Mutating a nanobody against a MerR family regulator

Our target is a MerR family transcriptional regulator from Gammaproteobacteria, or possibly one domain of it: MAVTGMIFDETAEITVVELCAACSVDQQMIKDLIAEGILELIDNGGEKTRLPYSSVRRTHTVVHLQRDLGVNLAGAALALELLERIEHLRARLRQR

Our starting binder is a nanobody of 123 residues: QVQLQESGGGLVQAGGSLRLSCTTSGLTFIYYALSWFRQAPGEEREFVGAILPVGDRTDYADSVKGRFTISRDNAKNTFYLQMNSLKTEDTAVYYCAAIPADSRLSSDYVDYWGQGTQVTVSS

In silico complex, binder last:
Amino acid sequence: MAVTGMIFDETAEITVVELCAACSVDQQMIKDLIAEGILELIDNGGEKTRLPYSSVRRTHTVVHLQRDLGVNLAGAALALELLERIEHLRARLRQR
Amino acid sequence: QVQLQESGGGLVQAGGSLRLSCTTSGLTFIYYALSWFRQAPGEEREFVGAILPVGDRTDYADSVKGRFTISRDNAKNTFYLQMNSLKTEDTAVYYCAAIPADSRLSSDYVDYWGQGTQVTVSS
């Protein structure tokens, strides 16, 4: 049985600075996503403020929805919820 | 189509070093933990180590800690396994793998595997 790494469970963390770099956004965008409920902080440490690593996919998705489709932030939040619901349902189908 | 391809395998003397590369195409690189596994003949495939593409966070199997280092070059869609102080028990086929970084990380969740490259460590 292969030993799996522990660094990559759901509790893996990323800093705001790292998230901005990964998604090519500024910190104001991250604040806007938090205000919209799209992202949630683990703690607030200024530049060392931490978020779940899942924030990368969520941020990247929202940025591309806005840039590519011109949706506003509320529309991007709805689209993100729907996309994540689709993935949940697909995962349940693979378990059948 | 997502493809992962290992290179750099070969024969090396014990105590020597070798560097493997994994070149990816079609992969949205920032969504994945970039991982190395290995499989010796007659054994199950075992985890070697992994790196997140953001933050340079790494994890390694105990058997390789201090000897192996994973690094990445996001611009080239490539990540690497630097193997130092090689031992005969490191002889195996080495596979690169992509695991979604936002899920629980286990071999059961590997989305994509490379085809493998042979590393042989002679005494």

The site combines the target's N-terminal stretch, which carries hydrophobic residues such as Val3, Ile7 and Phe8, with a short strand and helical surfaces around Glu18, Tyr53 to His60, and Glu87 to Arg94. Nanobody residues are numbered sequentially, not by an antibody scheme. None of these binders has been made or tested; structures and binding effects alike are computed. Each variant is built on the best design so far, which we call the incumbent.

We begin with Ile30Leu in the binder's CDR1. The starting design has no reliable placement on the target, so we cannot say what any of its residues touch. The variant is a poorer predicted binder. It cannot be placed either, which leaves the cost of moving one methyl branch unexplained.

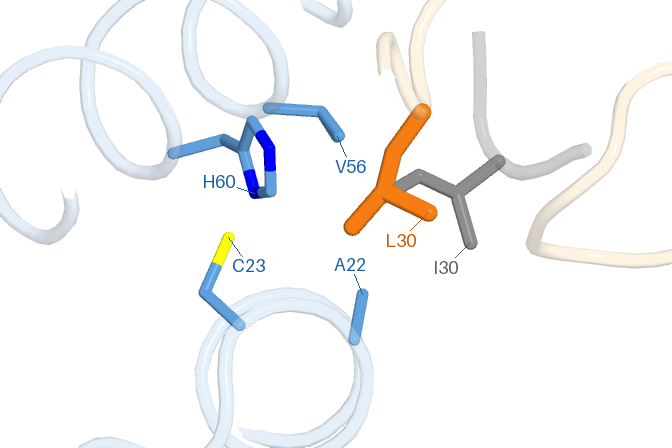
Ile30Leu near target Val56 and His60, with the old side chain gray, the new one orange and target residues blue. In every panel, a dashed line is a polar contact in that particular model; the description keeps to bonds found in a majority of the models.

Next, in CDR2, Leu52Ile comes with Val54Lys, which trades a small hydrophobic side chain for a long, charged one. Again we get a poorer predicted binder. Its position remains uncertain, and we cannot separate the two effects.

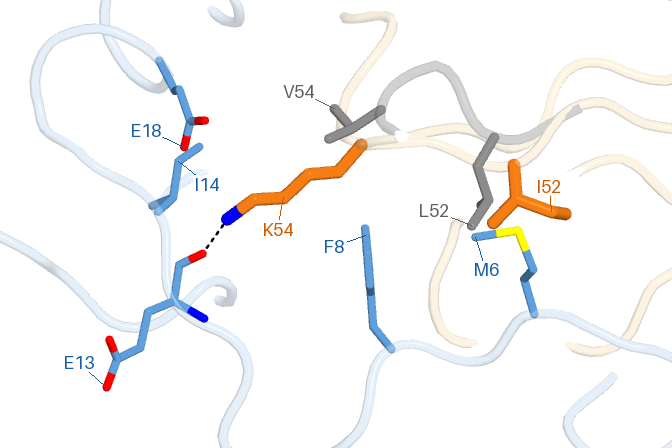
Leu52Ile and Val54Lys, with target Phe8, Ile14 and Glu18.

Gly55Asn gives a CDR2 glycine a polar side chain, while Ser103Met makes CDR3 more hydrophobic. Predicted binding is about the same. No trustworthy pose emerges, and we keep the starting design.

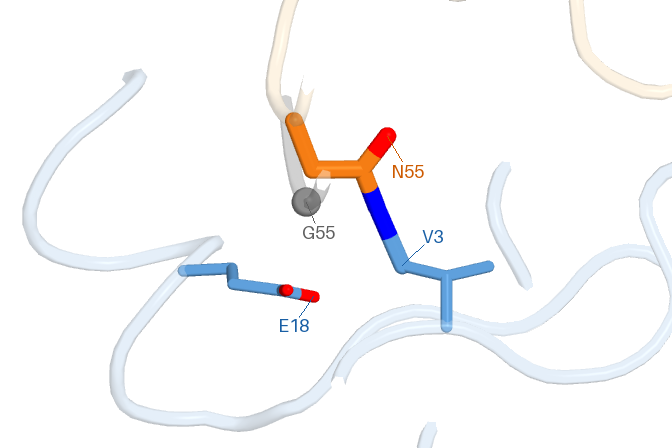
Gly55Asn, with target Val3 and Glu18.

Arg57Gln removes a positive charge from the binder's CDR2 but preserves the ability to form hydrogen bonds. This is neither a better nor a poorer predicted binder. Its placement is still unresolved, and the mutation is dropped.

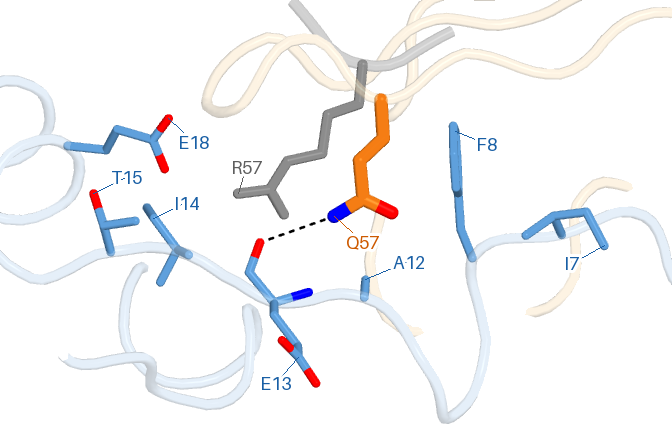
Binder Arg57Gln, with target Phe8, Glu13 and Glu18.

Ala50Ile and Leu52Ser enlarge one CDR2 side chain and make another small and polar. The pair gives a poorer predicted binder, with no dependable contacts to tell us why.

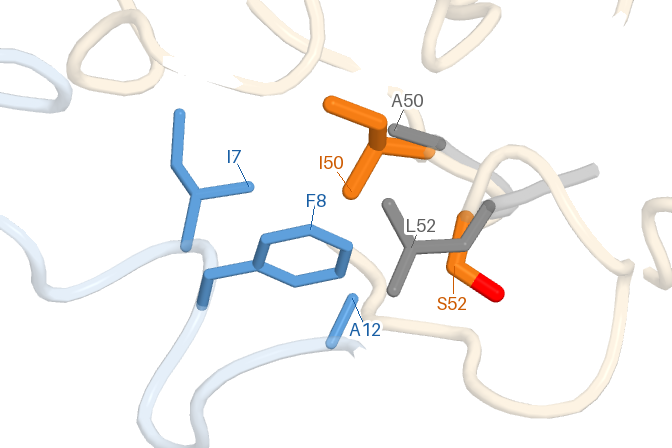
Ala50Ile and Leu52Ser, with target Ile7, Phe8 and Ala12.

Val110Ile lengthens a branched CDR3 side chain by one carbon. The result is a far better predicted binder, and it becomes the incumbent. The nanobody now has a well-defined pose, with its Ile110 against target Arg94. Arginine has a hydrocarbon stem beneath its charged tip, and isoleucine may reach it more easily than valine, though one contact hardly explains so large a change.

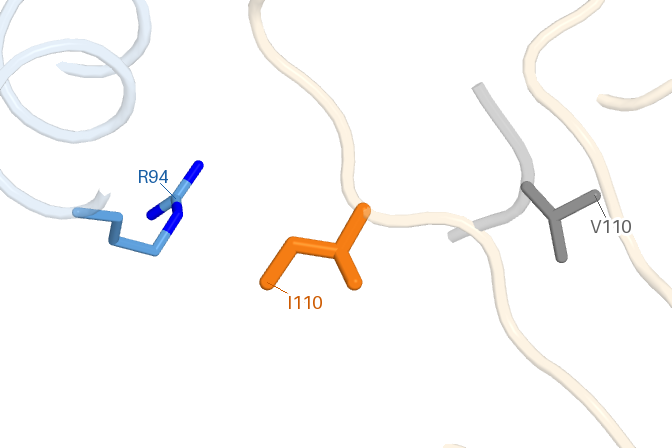
Val110Ile, with target Arg94.

With Ile110 in place, we turn to Ile99Leu in CDR3, where the isoleucine makes no consistent contact with the target. This is a far poorer predicted binder, and the pose becomes uncertain again. Contacts do not account for it; perhaps isoleucine's branching near the backbone helps shape the loop.

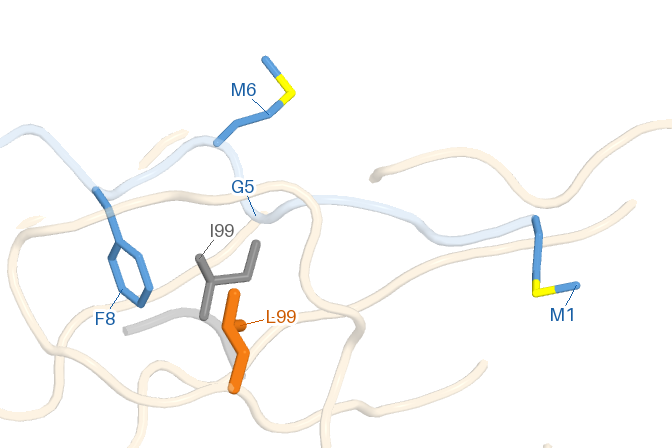
Ile99Leu, with target Gly5, Met6 and Phe8.

Now take Ala50Phe with Leu52Gly. In the incumbent both original residues lie against target Phe8, and the leucine also meets target Tyr53. Together the mutations make a far poorer predicted binder, with no credible pose. A ring at position 50 may crowd Phe8, while glycine removes a hydrophobic side chain; either could be responsible.

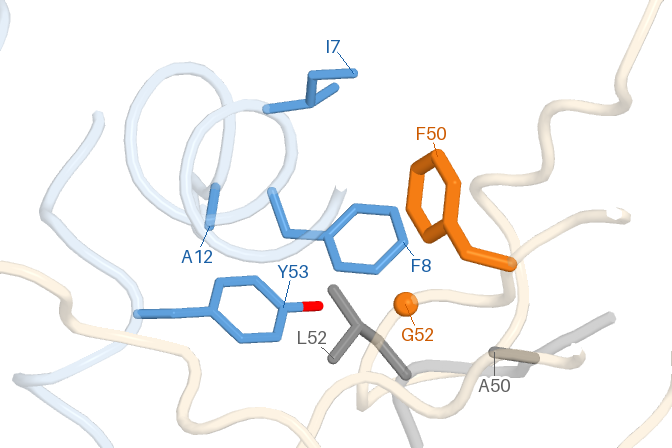
Ala50Phe and Leu52Gly, with target Ile7, Phe8 and Tyr53.

Ala50Phe appears again, this time with Arg57Met. The alanine touches target Phe8, and the binder's Arg57 donates a hydrogen bond to the backbone of target Glu13. This too is a far poorer predicted binder that cannot be placed. Methionine cannot replace that bond, but the phenylalanine common to both variants is also a suspect.

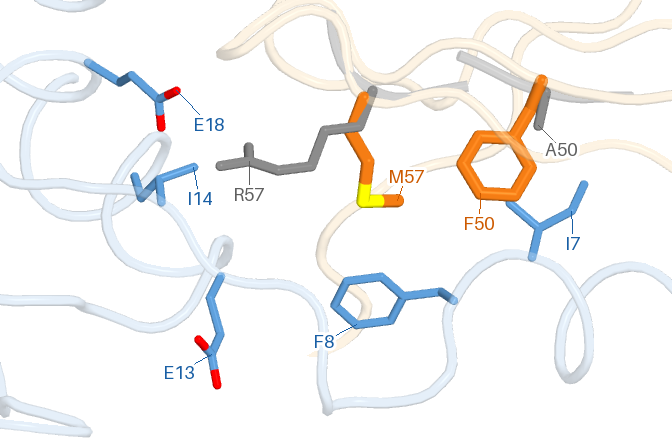
Ala50Phe and Arg57Met, with target Phe8 and Glu13.

Consider Ala33Phe with Val54Met. Ala33, in CDR1, rests on target Phe8. The binder's Val54 sits among target Ile14, Glu18, Ala22, Tyr53 and Val56, its backbone hydrogen-bonded to that tyrosine. We get a far poorer predicted binder and lose the defined pose. Both spaces may be too tight for larger side chains, though neither mutation is tried alone.

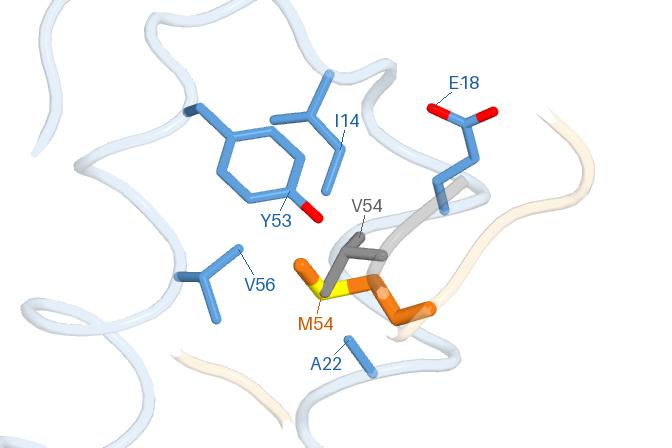
Val54Met, with target Ile14, Glu18, Ala22, Tyr53 and Val56.

The next variant combines Ile30Thr and Leu52Gly. The isoleucine leans on target Val56 and His60 and hydrogen-bonds through its backbone to target Tyr53; the leucine spans target Phe8 and Tyr53. It comes out a far poorer predicted binder, with no settled position. Both mutations remove hydrophobic surface, which is a plausible cause.

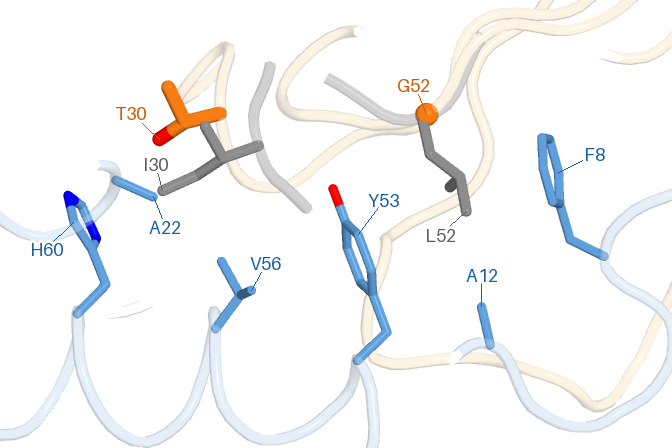
Ile30Thr and Leu52Gly, with target Phe8, Tyr53, Val56 and His60.

Leu52Phe, on its own, puts an aromatic ring where leucine meets target Phe8 and Tyr53. It is a poorer predicted binder, although it retains a pose. The ring touches target Ala12 and Tyr53 but misses Phe8, and binder Val54 loses its hydrogen bond to Tyr53 and its contact with target Val56. There are gains: binder Pro53 and Ser107 meet target Tyr53 and Val3 respectively, and binder Asp102 forms a salt bridge with target Arg57. Apparently these do not repay the disturbed fit of CDR2.

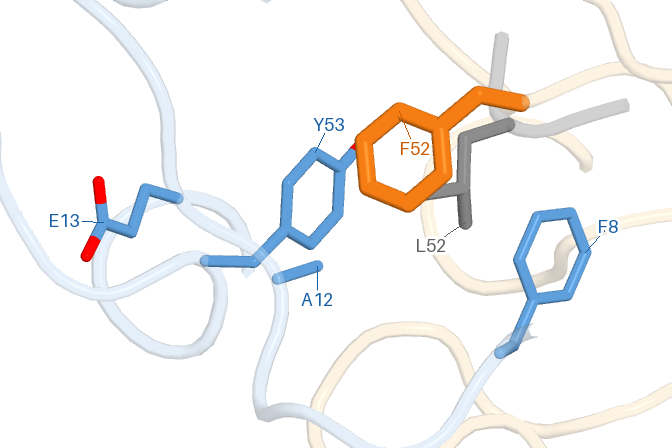
Leu52Phe, with target Phe8, Ala12 and Tyr53.

Ile30Thr is now paired with Leu52Ile, changing the side chain on target Val56 and His60 and the one across target Phe8 and Tyr53. The outcome is a far poorer predicted binder without a reliable pose. Keeping position 52 hydrophobic is not enough here, so the threonine, the altered branching, or both may be at fault.

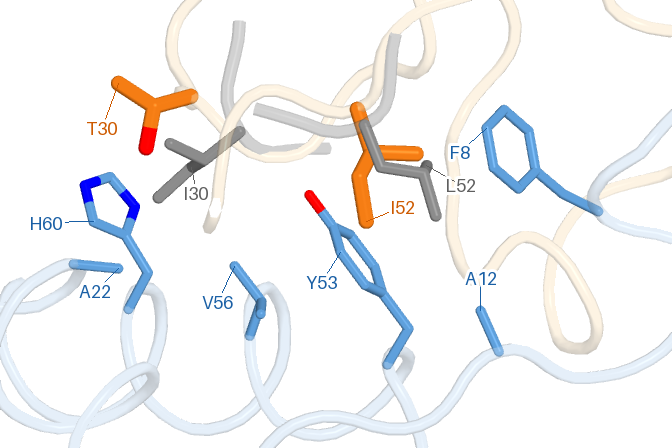
Ile30Thr and Leu52Ile, with target Phe8, Tyr53, Val56 and His60.

Ile30Tyr alone offers target Val56 and His60 a large ring in place of the isoleucine they touch. That yields a far poorer predicted binder, whose placement is again doubtful. Taken with the leucine and threonine variants, this suggests that isoleucine's particular shape matters.

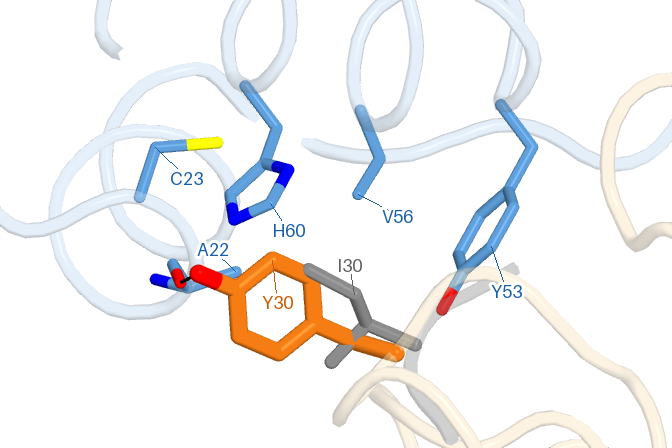
Ile30Tyr, with target Tyr53, Val56 and His60.

We move to Pro53Ala with Ser103Gly. The CDR2 proline only grazes target Tyr53, while the CDR3 serine touches target Glu10 and hydrogen-bonds to its backbone. This variant is a better predicted binder, and both mutations enter the incumbent. Ala53 still grazes the tyrosine, and Gly103 just brushes target Thr11. Elsewhere, binder Arg45 meets target Met1, binder Leu105 meets target Phe8, and binder Asp102 forms a salt bridge with target Arg57, while binder Val54 lets go of target Ile14. Added backbone freedom may let the loops settle better, but we cannot credit either mutation alone.

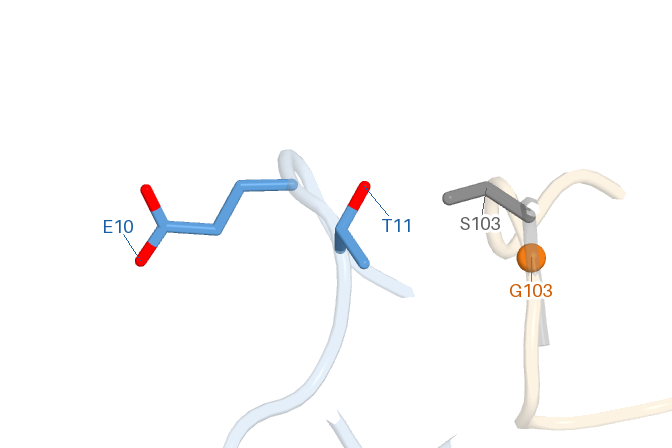
Ser103Gly, with target Glu10 and Thr11.

On that incumbent, Ala53Pro restores the CDR2 proline and Ala101Pro adds one to CDR3. Both alanines touch target Tyr53, the first only lightly. A better predicted binder results, and it takes over as incumbent. The prolines keep those contacts, but the pose shifts: binder Asp108 reaches target His88, and binder Ile110 adds target Glu87 and Arg90. Binder Tyr31 leaves target Val56, and Asp102 loses both target Ser54 and its salt bridge. Proline restricts the backbone and may hold the loops so that CDR3 better meets the target's C-terminal helix, though again two mutations share the result.

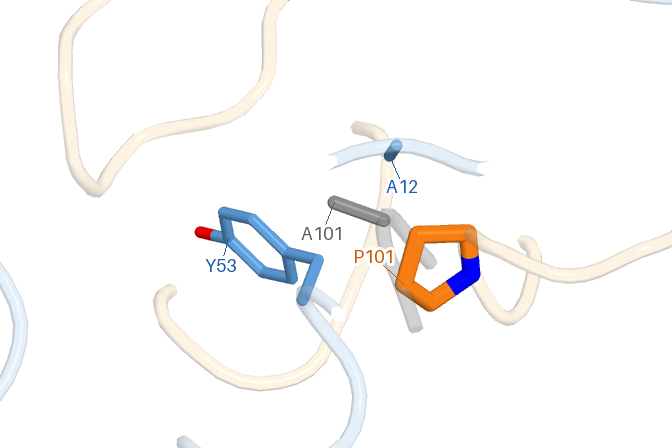
Ala101Pro, with target Ala12 and Tyr53.

Leu52Tyr and Pro53Ile then replace the leucine across target Phe8 and Tyr53 and the proline that skims the same tyrosine. The variant is a far poorer predicted binder, with no dependable pose, and the incumbent stays. Extra bulk may distort CDR2, which would agree with what we saw for Leu52Phe.

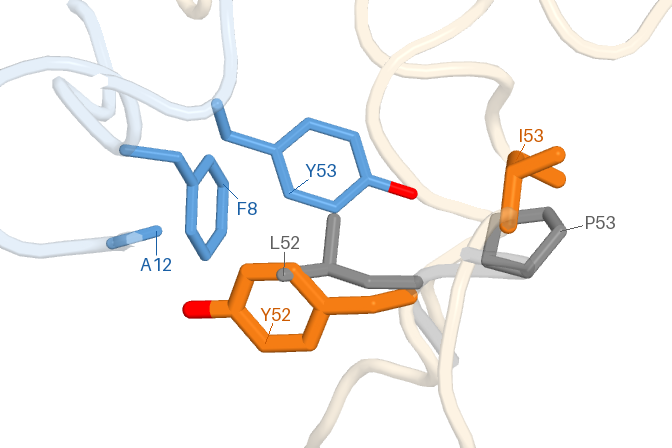
Leu52Tyr and Pro53Ile, with target Phe8, Ala12 and Tyr53.

The best design overall therefore carries Ala101Pro, Ser103Gly and Val110Ile. It is a far better predicted binder than the start, with a confidently modelled interface. Its sequence is: QVQLQESGGGLVQAGGSLRLSCTTSGLTFIYYALSWFRQAPGEEREFVGAILPVGDRTDYADSVKGRFTISRDNAKNTFYLQMNSLKTEDTAVYYCAAIPPDGRLSSDYIDYWGQGTQVTVSS

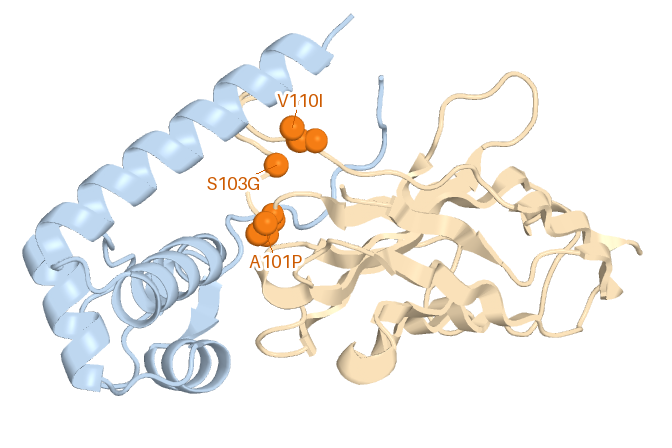
The whole final complex, with the target pale blue, the binder pale orange and side chains that differ from the start as orange spheres.

So what does this target want? Around its Phe8 and Tyr53, the predictions favor closely fitted aliphatic side chains on the binder: a small alanine at 50, leucine at 52 spanning both rings, a compact valine at 54, and isoleucine at 30 against target Val56 and His60. In CDR3 they favor isoleucine at 110, lying along target Glu87, Arg90, Ala91 and Arg94, the one gain traced to a single mutation. Proline at 101 and glycine at 103 are favored in combination.

Other modelled contacts support this core, although their individual worth is untested. Binder Arg57 and Asp59 hydrogen-bond to the target's backbone, and binder Tyr31 and Asp108 to target His60 and His88 respectively. Framework residues Phe37, Glu44, Arg45, Phe47 and Trp113 hold the target's N-terminal stretch.

The predictions argue against aromatic rings at binder positions 30 and 52 and, less certainly, against extra bulk at 33, 50 and 54. They give little reason to chase the Asp102 salt bridge, which appears in both a poorer and a better predicted binder and is absent from the best. And they warn against treating leucine and isoleucine as interchangeable: at binder position 30, and at 99, which ends up against target Ile7, they favor isoleucine.